# Nanobody substitutions against a PTS sugar transporter subunit

The target was PTS sugar transporter subunit IIBC from Eubacteriales, possibly a single domain of it.

Target sequence: MNNIVVICEDINCGNKLQESAKEFNYNIEFEIQNEDTIINEISEKDIKDASAVLFVINKGIEEVNEIERFIDVEYYEVEPCIALENPKQVISEIIADLN

The site comprised a strand, its flanking loop residues and a largely helical stretch. The binder was a nanobody of 126 residues.

Starting sequence: EVQLVESGGGLVQPGGSLRLSCAASGRNLSINDMAWYRQAPGKGRELVAGIDGKGGTKYADSVKGRFTISRDNAKNTLYLQMNSLRPEDTAVYYCAASVIKKSKPGNFYPSLMDYWGQGTLVTVSS

Predicted starting complex, target first:
């Protein structure tokens, strides 16, 4: 099964992307990082097993909490406003790039 | 709201040079994949040159050695320097950018580009 792991700052971004990904037969598991909190933390194993990793963040990737889980992992980034406004385009670009 | 505006097109003689510019506004696109495409009358749109977020470049075989893509991140502007122009380079040239940043090198398929400019006409003719 094809999974995309998402690290986002806002649950609404995660939900919209997850809903959009179903249209393409992809699952999304997402983690929410809000300043000092992590909700639904995704394990290093699940990150490494994912078809793609997407950060939906307004900050630099180096500022992501527990970033060491992503060492040597290829990833994508998008700003939250774009993910909220056009989640299908975000997912379609990733899938097109993977194939 | 992201907007891409091309400029620098025009009429030029074979062997001449032109420099196209694509000014981006609304967001800084310095780390996004960006590319130039062209479309001649009656033909499909084709990649001319692309530049990814790490500065990696790709060129169509028909333009290698004659065209150079570059980006000025401070001005949020993409360029295409076109040298040794030929009549077959005549086309409408489009600037495009992706909505996502990639950690790996770009492949610049049009389906990966969601922001597009209006185009600028380049005519190479005696």
């Amino acid at each position: 099964m094809n999974n995309i792991v998402v690290i986002c700052e806002d649950i609404n971004c995660g939900n919209k992307l997850q809903e959009s990904a179903k249209e393409f037969n992809y699952n999304i598991e997402f983690e929410i990082q809000n300043e000092d909190t992590i909700i639904n933390e995704i394990s290093e194993k699940d990150i490494k097993d994912a078809s793609a990793v997407l950060f939906v963040i307004n900050k630099g990737i180096e500022e992501v909490n527990e970033i060491e889980r992503f060492i040597d992992v290829e990833y994508y980034e998008v700003e939250p406003c774009i993910a909220l406004e056009n989640p299908k385009q975000v997912i379609s670009e990733i899938i097109a790039d993977l194939n | 709201e992201v907007q891409l505006v091309e400029s620098g097109g025009g009429l030029v003689q074979p062997g001449g040079s032109l420099r196209l510019s694509c000014a981006a506004s609304g967001r800084n696109l310095s780390i996004n994949d960006m590319a130039w495409y062209r479309q001649a009358p009656g033909k499909g749109r084709e990649l001319v040159a692309g530049i990814d977020g790490k500065g990696g470049t790709k060129y169509a075989d028909s333009v290698k050695g004659r065209f150079t893509i570059s980006r000025d991140n401070a001005k949020n502007t993409l360029y295409l320097q076109m040298n040794s122009l030929r009549p077959e380079d005549t086309a409408v040239y489009y600037c495009a950018a992706s909505v996502i940043k990639k950690s790996k090198p770009g492949n610049f398929y049009p389906s990966l580009m969601d922001y597009w400019g209006q185009g600028t006409l380049v005519t190479v003719s005696s």

Numbering was sequential along each chain, with no antibody scheme, placing the target's strand at Tyr76 to Val78 and its helical stretch at Ile82 to Asp97. Every substitution was made in the binder, and each candidate was compared with the working design, the best variant up to that point. All structures and binding outcomes here were computed rather than measured.

## CDR3 against the helical stretch

With p.Asp114Ser introduced, the predicted affinity of the binder for the target rose sharply. The starting design could not be placed reliably on the target. In this candidate, Ser114 in CDR3 hydrogen-bonded to target Gln89 and Glu93, with a backbone hydrogen bond to Glu93 as well. Exchanging a carboxylate for a small hydroxyl beside a glutamate plausibly removed a repulsion. This became the working design.

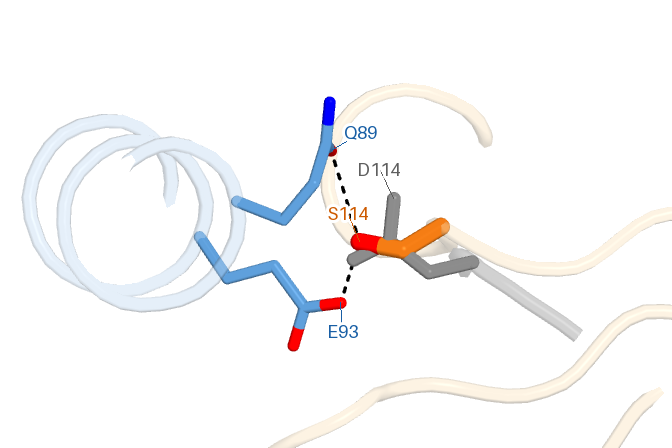
Close-up of p.Asp114Ser, with the old side chain in gray, the new one in orange, and target Gln89 and Glu93 in blue. Here and below, any dashes link polar atoms that lie close in one sampled model; a bond that most other predictions lack is treated as absent in the text.

The complex with the binder bearing p.Val99His was predicted to be looser than with the working design. Binder Val99 had rested against target Gln89, Val90 and Glu93. Histidine reached target Ile82 and Asn86 and added a hydrogen bond to Glu93, but left Val90, while binder Ser114 lost its backbone bond to that glutamate. The added polar contact apparently did not make up for the disturbed fit.

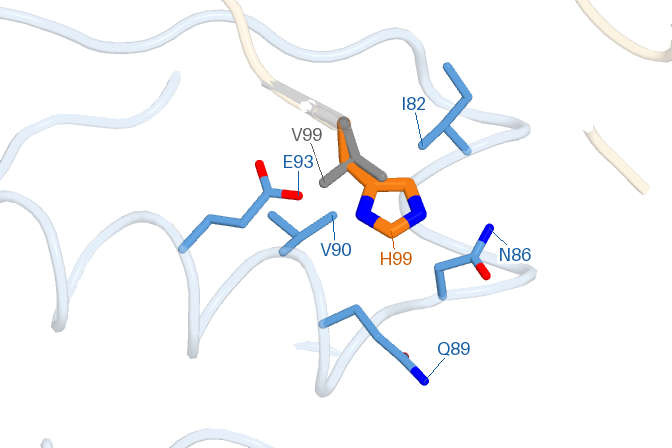
Close-up of p.Val99His with target Ile82, Asn86, Gln89, Val90 and Glu93.

Scored p.Val99Lys with p.Asn107His. Predicted verdict: a large loss. No dependable binding geometry emerged. The pair put a long, charged side chain where valine had met hydrophobic target Val90, and removed the asparagine that had hydrogen-bonded to target Asp97. Either change could have been responsible.

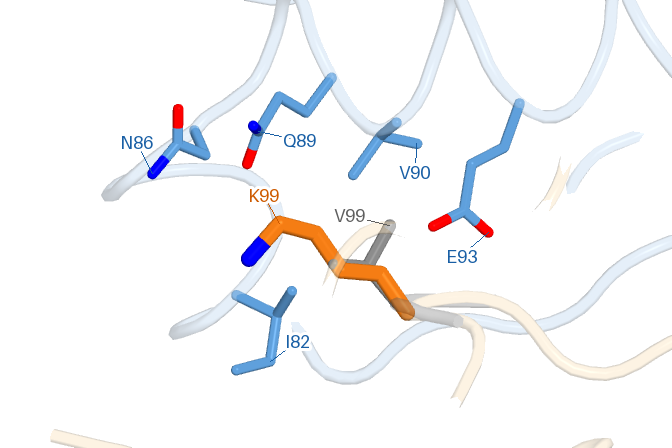
Close-up of p.Val99Lys with target Ile82, Asn86, Gln89, Val90 and Glu93.

## The strand's flanking loop and CDR1

The substitution p.Ser103Val was computed to be strongly unfavorable for binding. Binder Ser103 had lain against target Tyr75, pairing backbone to backbone and also hydrogen-bonding to that backbone through its hydroxyl. With valine, the binder's placement became uncertain. Valine has no hydroxyl, and its branching may also have hindered the close approach of the two chains.

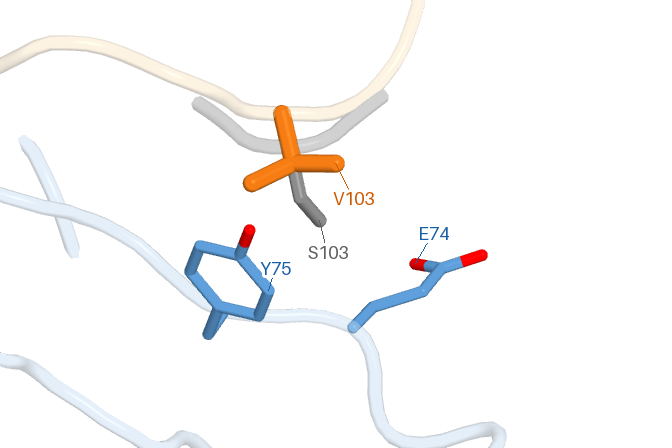
Close-up of p.Ser103Val with target Glu74 and Tyr75.

With p.Arg27Leu introduced in CDR1, predicted affinity held about steady. Leucine leaned on target Ile82 as arginine had, suggesting that this contact needed no charge. Elsewhere, binder Tyr115 gained a hydrogen bond to target Asn86, and binder Ser114 lost one to target Gln89. The substitution was not carried forward.

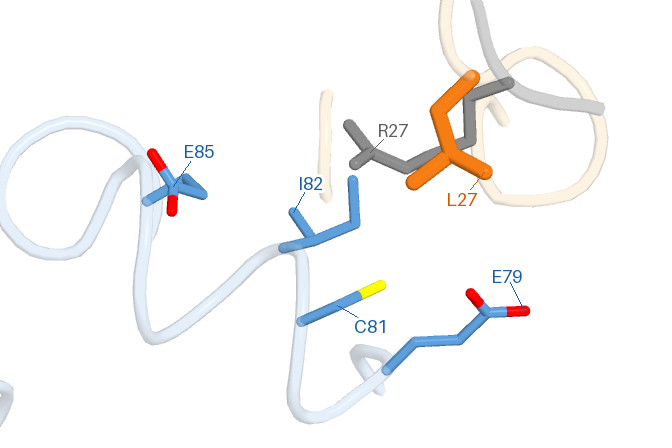
Close-up of p.Arg27Leu with target Glu79, Cys81, Ile82 and Glu85.

## Around target Glu93

The binder bearing p.Val99Asn was expected to form a looser complex than the working design. Like histidine, asparagine touched target Ile82 and hydrogen-bonded to Glu93 while giving up Val90. Binder Ile100 also lost contact with target Val90, and binder Ser114 again lost its backbone bond to target Glu93. A polar side chain here seemed to unsettle its neighbours.

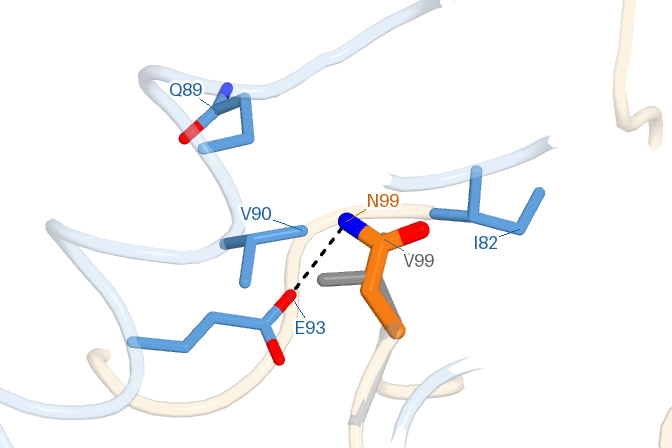
Close-up of p.Val99Asn with target Ile82, Gln89, Val90 and Glu93.

Scored p.Arg27Gln with p.Leu112Tyr. Computed verdict: a loss. Glutamine kept the contact with target Ile82. Binder Leu112 had covered target Ala96 and Asp97, whereas tyrosine lay against Glu93 and Asp97, and the salt bridge from binder Lys104 to target Asp97 disappeared. The larger ring may have fitted poorly, though neither substitution was tested alone.

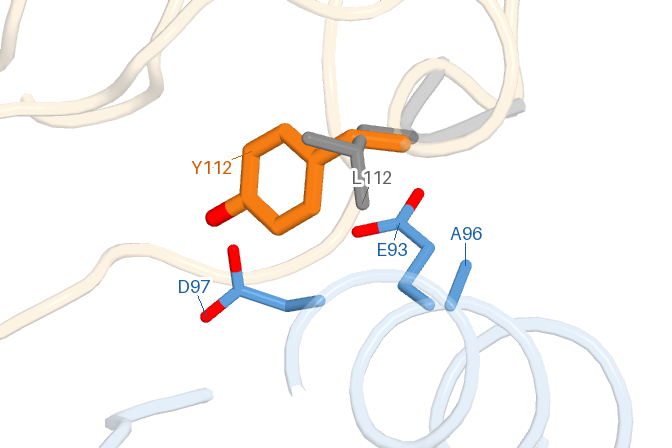
Close-up of p.Leu112Tyr with target Glu93, Ala96 and Asp97.

The substitution p.Ser114Lys was predicted to be highly unfavorable for binding. Lysine still touched target Gln89 but made none of serine's hydrogen bonds, and binder Val99 parted from target Val90. No salt bridge formed with target Glu93 despite the opposite charge. The position appeared to need a short hydrogen-bonding group more than a positive one.

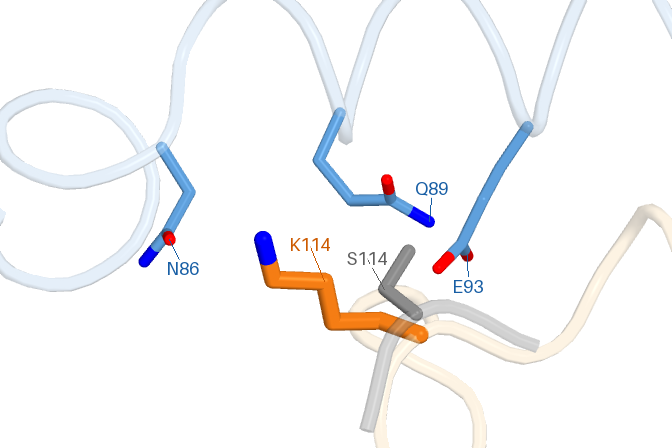
Close-up of p.Ser114Lys with target Asn86, Gln89 and Glu93.

With p.Val99His and p.Ile100Asp introduced together, modelled affinity fell steeply, and no credible arrangement of the complex remained. Binder Ile100 had nestled among target Tyr76, Val78, Val90, Glu93 and Ile94. Aspartate would bury a negative charge in this mostly hydrophobic patch, next to a glutamate. Since p.Val99His alone had cost less, the aspartate probably caused the additional damage.

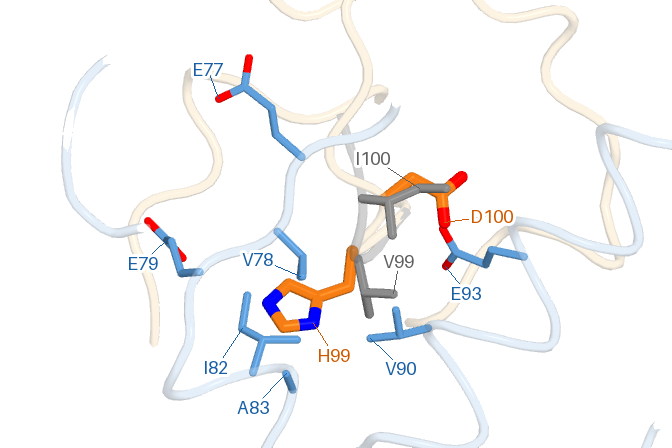
Close-up of p.Ile100Asp and p.Val99His, laid onto the earlier design's pose, with target residues including Val78, Ile82, Val90 and Glu93.

The complex bearing p.Arg27Gly and p.Leu112Val was predicted to be about as tight as that of the working design. Glycine made no lasting contact where arginine had met target Ile82, while valine preserved leucine's contacts with target Ala96 and Asp97. Binder Tyr115 gained a hydrogen bond to target Asn86 as binder Ser114 lost one to target Gln89. Both smaller residues seemed tolerated, at least together, but neither was retained.

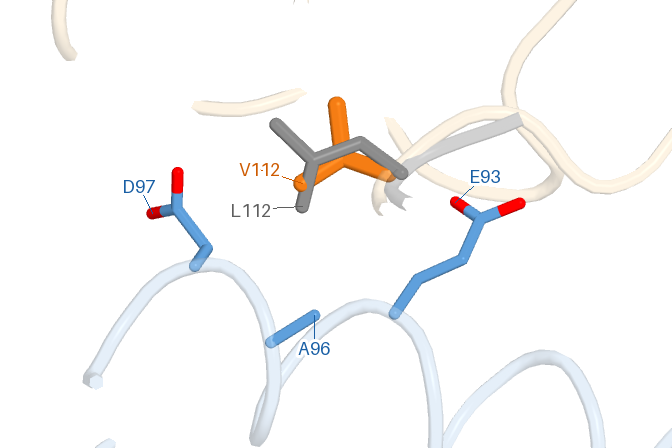
Close-up of p.Leu112Val with target Glu93, Ala96 and Asp97.

Scored p.Arg27Asp with p.Ile100Lys. Predicted verdict: a heavy loss. The binder could no longer be positioned with confidence. Lysine would bring a charge into the hydrophobic patch that isoleucine had filled, a likely cost. Position 27 had been more tolerant, but an aspartate facing this acidic target could also have contributed.

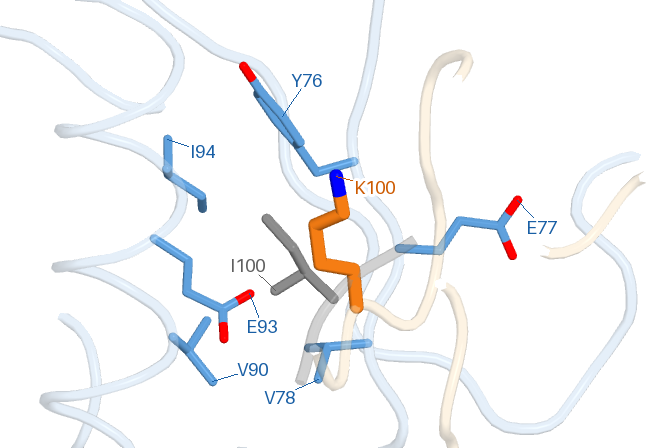
Close-up of p.Ile100Lys, laid onto the earlier design's pose, with target Tyr76, Glu77, Val78, Val90, Glu93 and Ile94.

## CDR3 between strand and helix

The pair p.Lys102Asn and p.Ser111Tyr was computed to be unfavorable for binding. Binder Lys102 had lain along target Tyr76 and formed a salt bridge with Asp97. Asparagine kept the ring contact but offered the aspartate only a hydrogen bond. Binder Tyr111 settled against target Ala96, which serine had merely grazed. The missing salt bridge was a plausible cause, although the two effects were not separated.

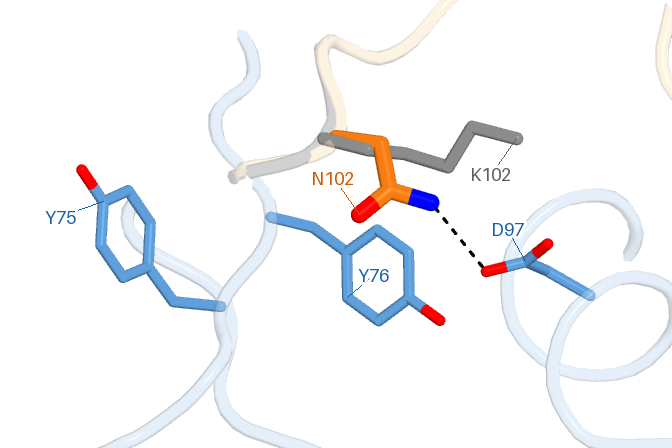
Close-up of p.Lys102Asn with target Tyr75, Tyr76 and Asp97.

With p.Ile100His introduced, predicted affinity fell. Histidine still contacted target Tyr76, Val78, Val90 and Ile94, and it hydrogen-bonded to Glu93 and the backbone of Val90. However, isoleucine's backbone bond to target Glu93 was gone. A flat, polar ring probably matched this patch less well than an aliphatic side chain, even with new hydrogen bonds.

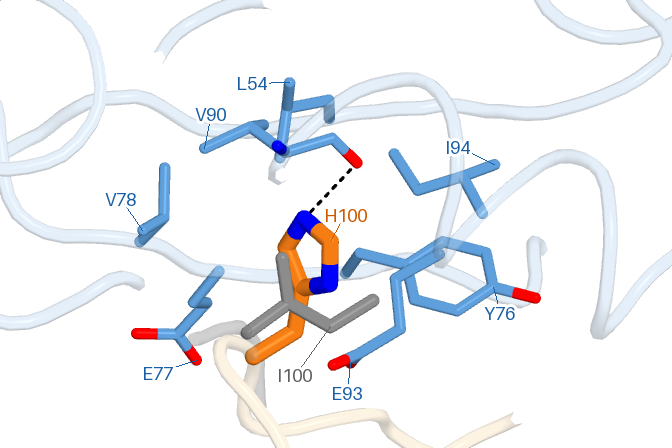
Close-up of p.Ile100His with target residues including Tyr76, Val78, Val90, Glu93 and Ile94.

The binder bearing p.Ser103Ile was modelled as forming a looser complex than the working design. Isoleucine touched target Glu74 and Tyr75 but lost serine's hydrogen bonds to the Tyr75 backbone. As with valine, this suggested that hydrophobic bulk could not replace the hydroxyl. The contacts did not explain why the larger isoleucine cost less than valine.

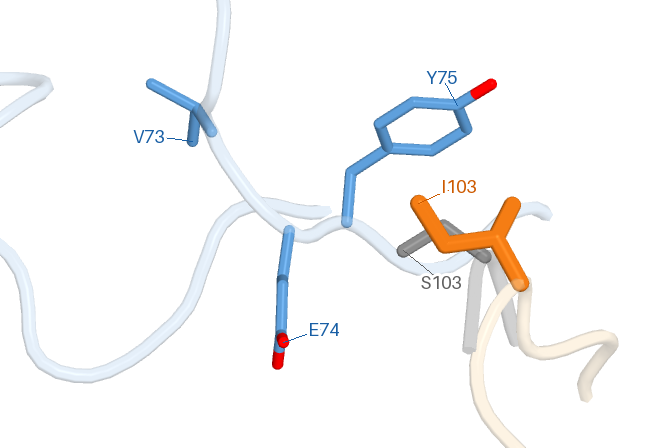
Close-up of p.Ser103Ile with target Val73, Glu74 and Tyr75.

Scored p.Lys102Arg with p.Ser114Asp. Computed verdict: a large loss. Arginine reproduced lysine's contact with target Tyr76 and its salt bridge with Asp97, although binder Lys104 lost its own bridge to that residue. Binder Asp114 lacked serine's hydrogen bonds and put a negative charge close to target Glu93. That repulsion was the likelier cause, given how poorly the starting design had ranked with the same aspartate.

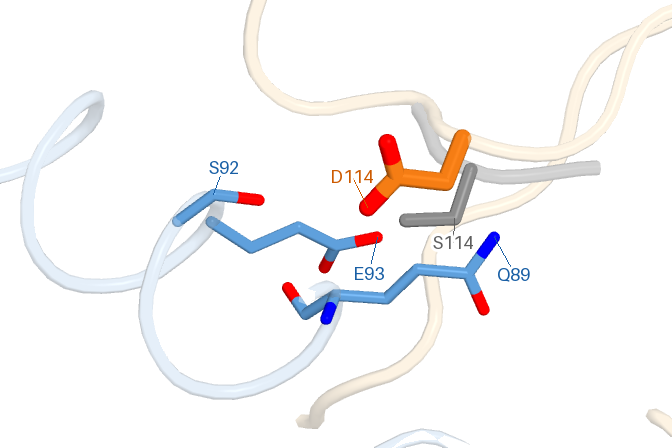
Close-up of p.Ser114Asp with target Gln89, Ser92 and Glu93.

The substitution p.Lys102Glu was predicted to be very unfavorable for binding, and it left the geometry of the complex unresolved. Reversing the charge would turn the salt bridge with target Asp97 into a repulsion. This supported the inference that position 102 was best kept positive.

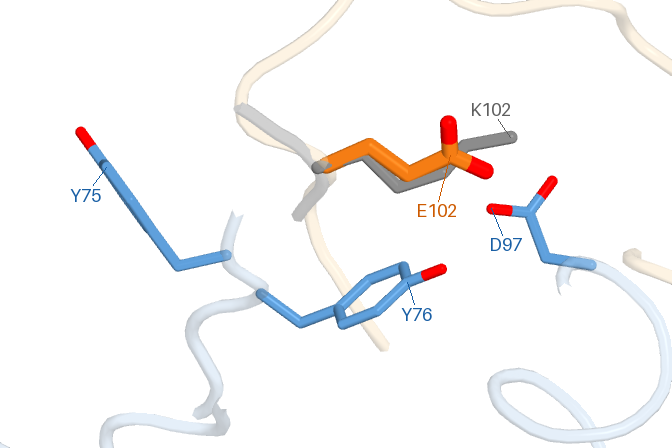
Close-up of p.Lys102Glu with target Tyr75, Tyr76 and Asp97.

## The surface from target Glu77 to Val90

With p.Lys101Arg and p.Tyr115Trp introduced, predicted affinity rose. Binder Arg101 kept lysine's backbone pairing with target Glu77 and added salt bridges to Glu77 and Glu79. Binder Trp115 pressed against target Ile82, which tyrosine had only brushed. Elsewhere, binder Glu1 no longer sat near the like-charged target Glu85, and binder Ser114 lost its hydrogen bond to target Gln89. Better charge pairing, the broader ring or both could explain the gain. This candidate became the working design.

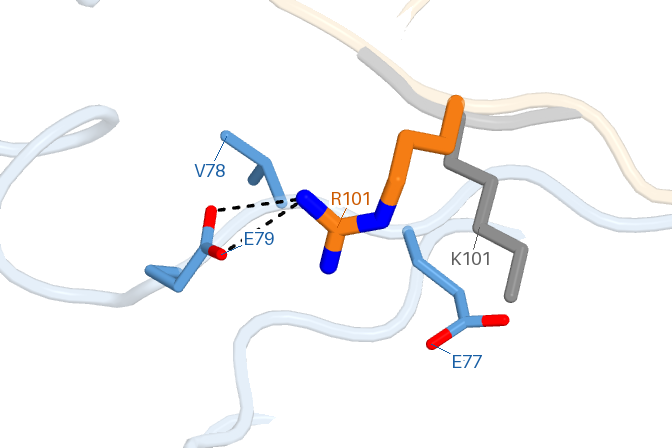
Close-up of p.Lys101Arg with target Glu77, Val78 and Glu79.

The complex bearing p.Val99Ala was expected to be looser than that of the updated working design. Alanine kept the backbone hydrogen bond to target Glu93 but lost valine's packing against Asn86, Val90 and Glu93. A methyl group was probably too small to fill the space, and a new contact between binder Arg27 and target Cys81 did not compensate. Valine stayed.

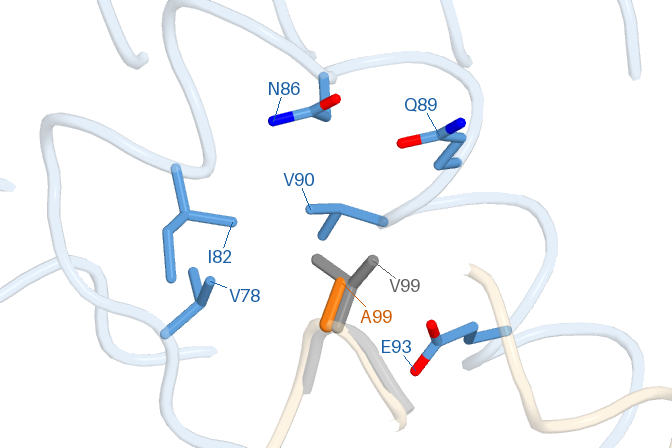
Close-up of p.Val99Ala with target Val78, Ile82, Asn86, Gln89, Val90 and Glu93.

Scored p.Ile31Arg. Predicted verdict: a gain. Binder Ile31, in CDR1, had made no persistent contact with the target. Arginine formed a salt bridge with target Glu77, while binder Arg101 gave up its bridge to that residue and kept the one to target Glu79. Giving each glutamate its own positive partner plausibly accounted for the improvement, and the substitution was kept.

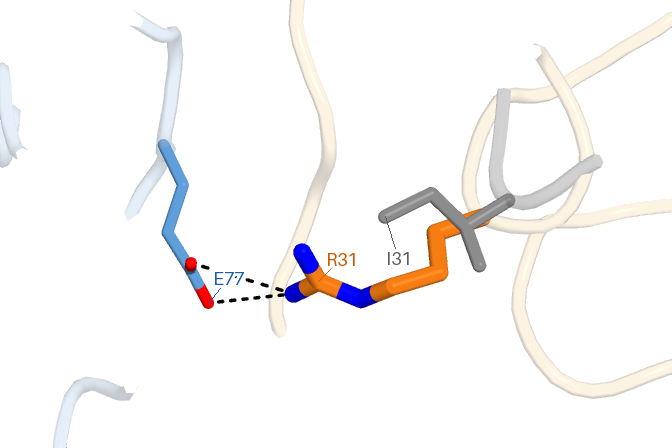
Close-up of p.Ile31Arg with target Glu77.

## The whole interface

The best design overall carried p.Ile31Arg, p.Lys101Arg, p.Asp114Ser and p.Tyr115Trp. It ranked far above the start in predicted binding, and its interface was modelled with confidence.

Final sequence: EVQLVESGGGLVQPGGSLRLSCAASGRNLSRNDMAWYRQAPGKGRELVAGIDGKGGTKYADSVKGRFTISRDNAKNTLYLQMNSLRPEDTAVYYCAASVIRKSKPGNFYPSLMSWWGQGTLVTVSS

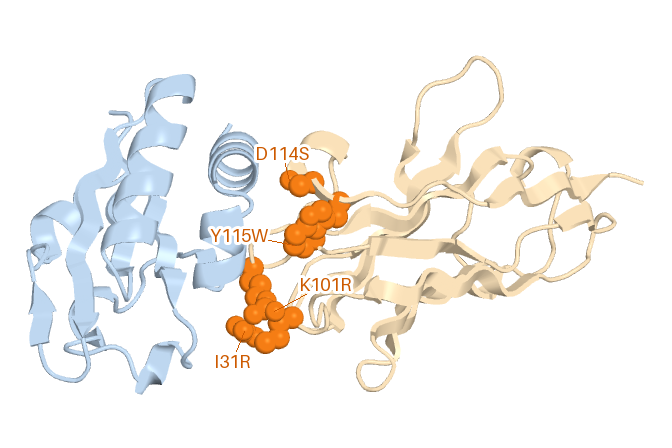
The whole final complex, with the target in pale blue, the binder in pale orange and the side chains that differ from the start as orange spheres.

The predictions favored an interface carried mainly by CDR3, with an aliphatic centre. Binder Ile100 filled the patch formed by target Tyr76, Val90 and Ile94, and valine at binder position 99 outranked both smaller and more polar replacements. Small hydroxyl side chains were favored on either side, with binder Ser103 bonding to the backbone of target Tyr75 and binder Ser114 to target Glu93.

Around that centre, the predictions favored positive side chains facing the target's acids. Binder Arg31 paired with target Glu77, binder Arg101 and Arg27 with target Glu79, binder Lys102 with target Asp97, and binder Lys104 with target Glu74. Binder Trp115 covered target Ile82, though its contribution was never isolated. In the backgrounds tested, binder position 27 tolerated leucine, and also glycine alongside valine at 112.

The binder changes to avoid, by these predictions, were a charge of either sign at 114, polar or charged residues at 99 and 100, branched hydrophobic residues at 103, and an acidic residue at 102. Extra hydrogen bonds at the centre brought no predicted benefit when they came at the expense of its aliphatic side chains.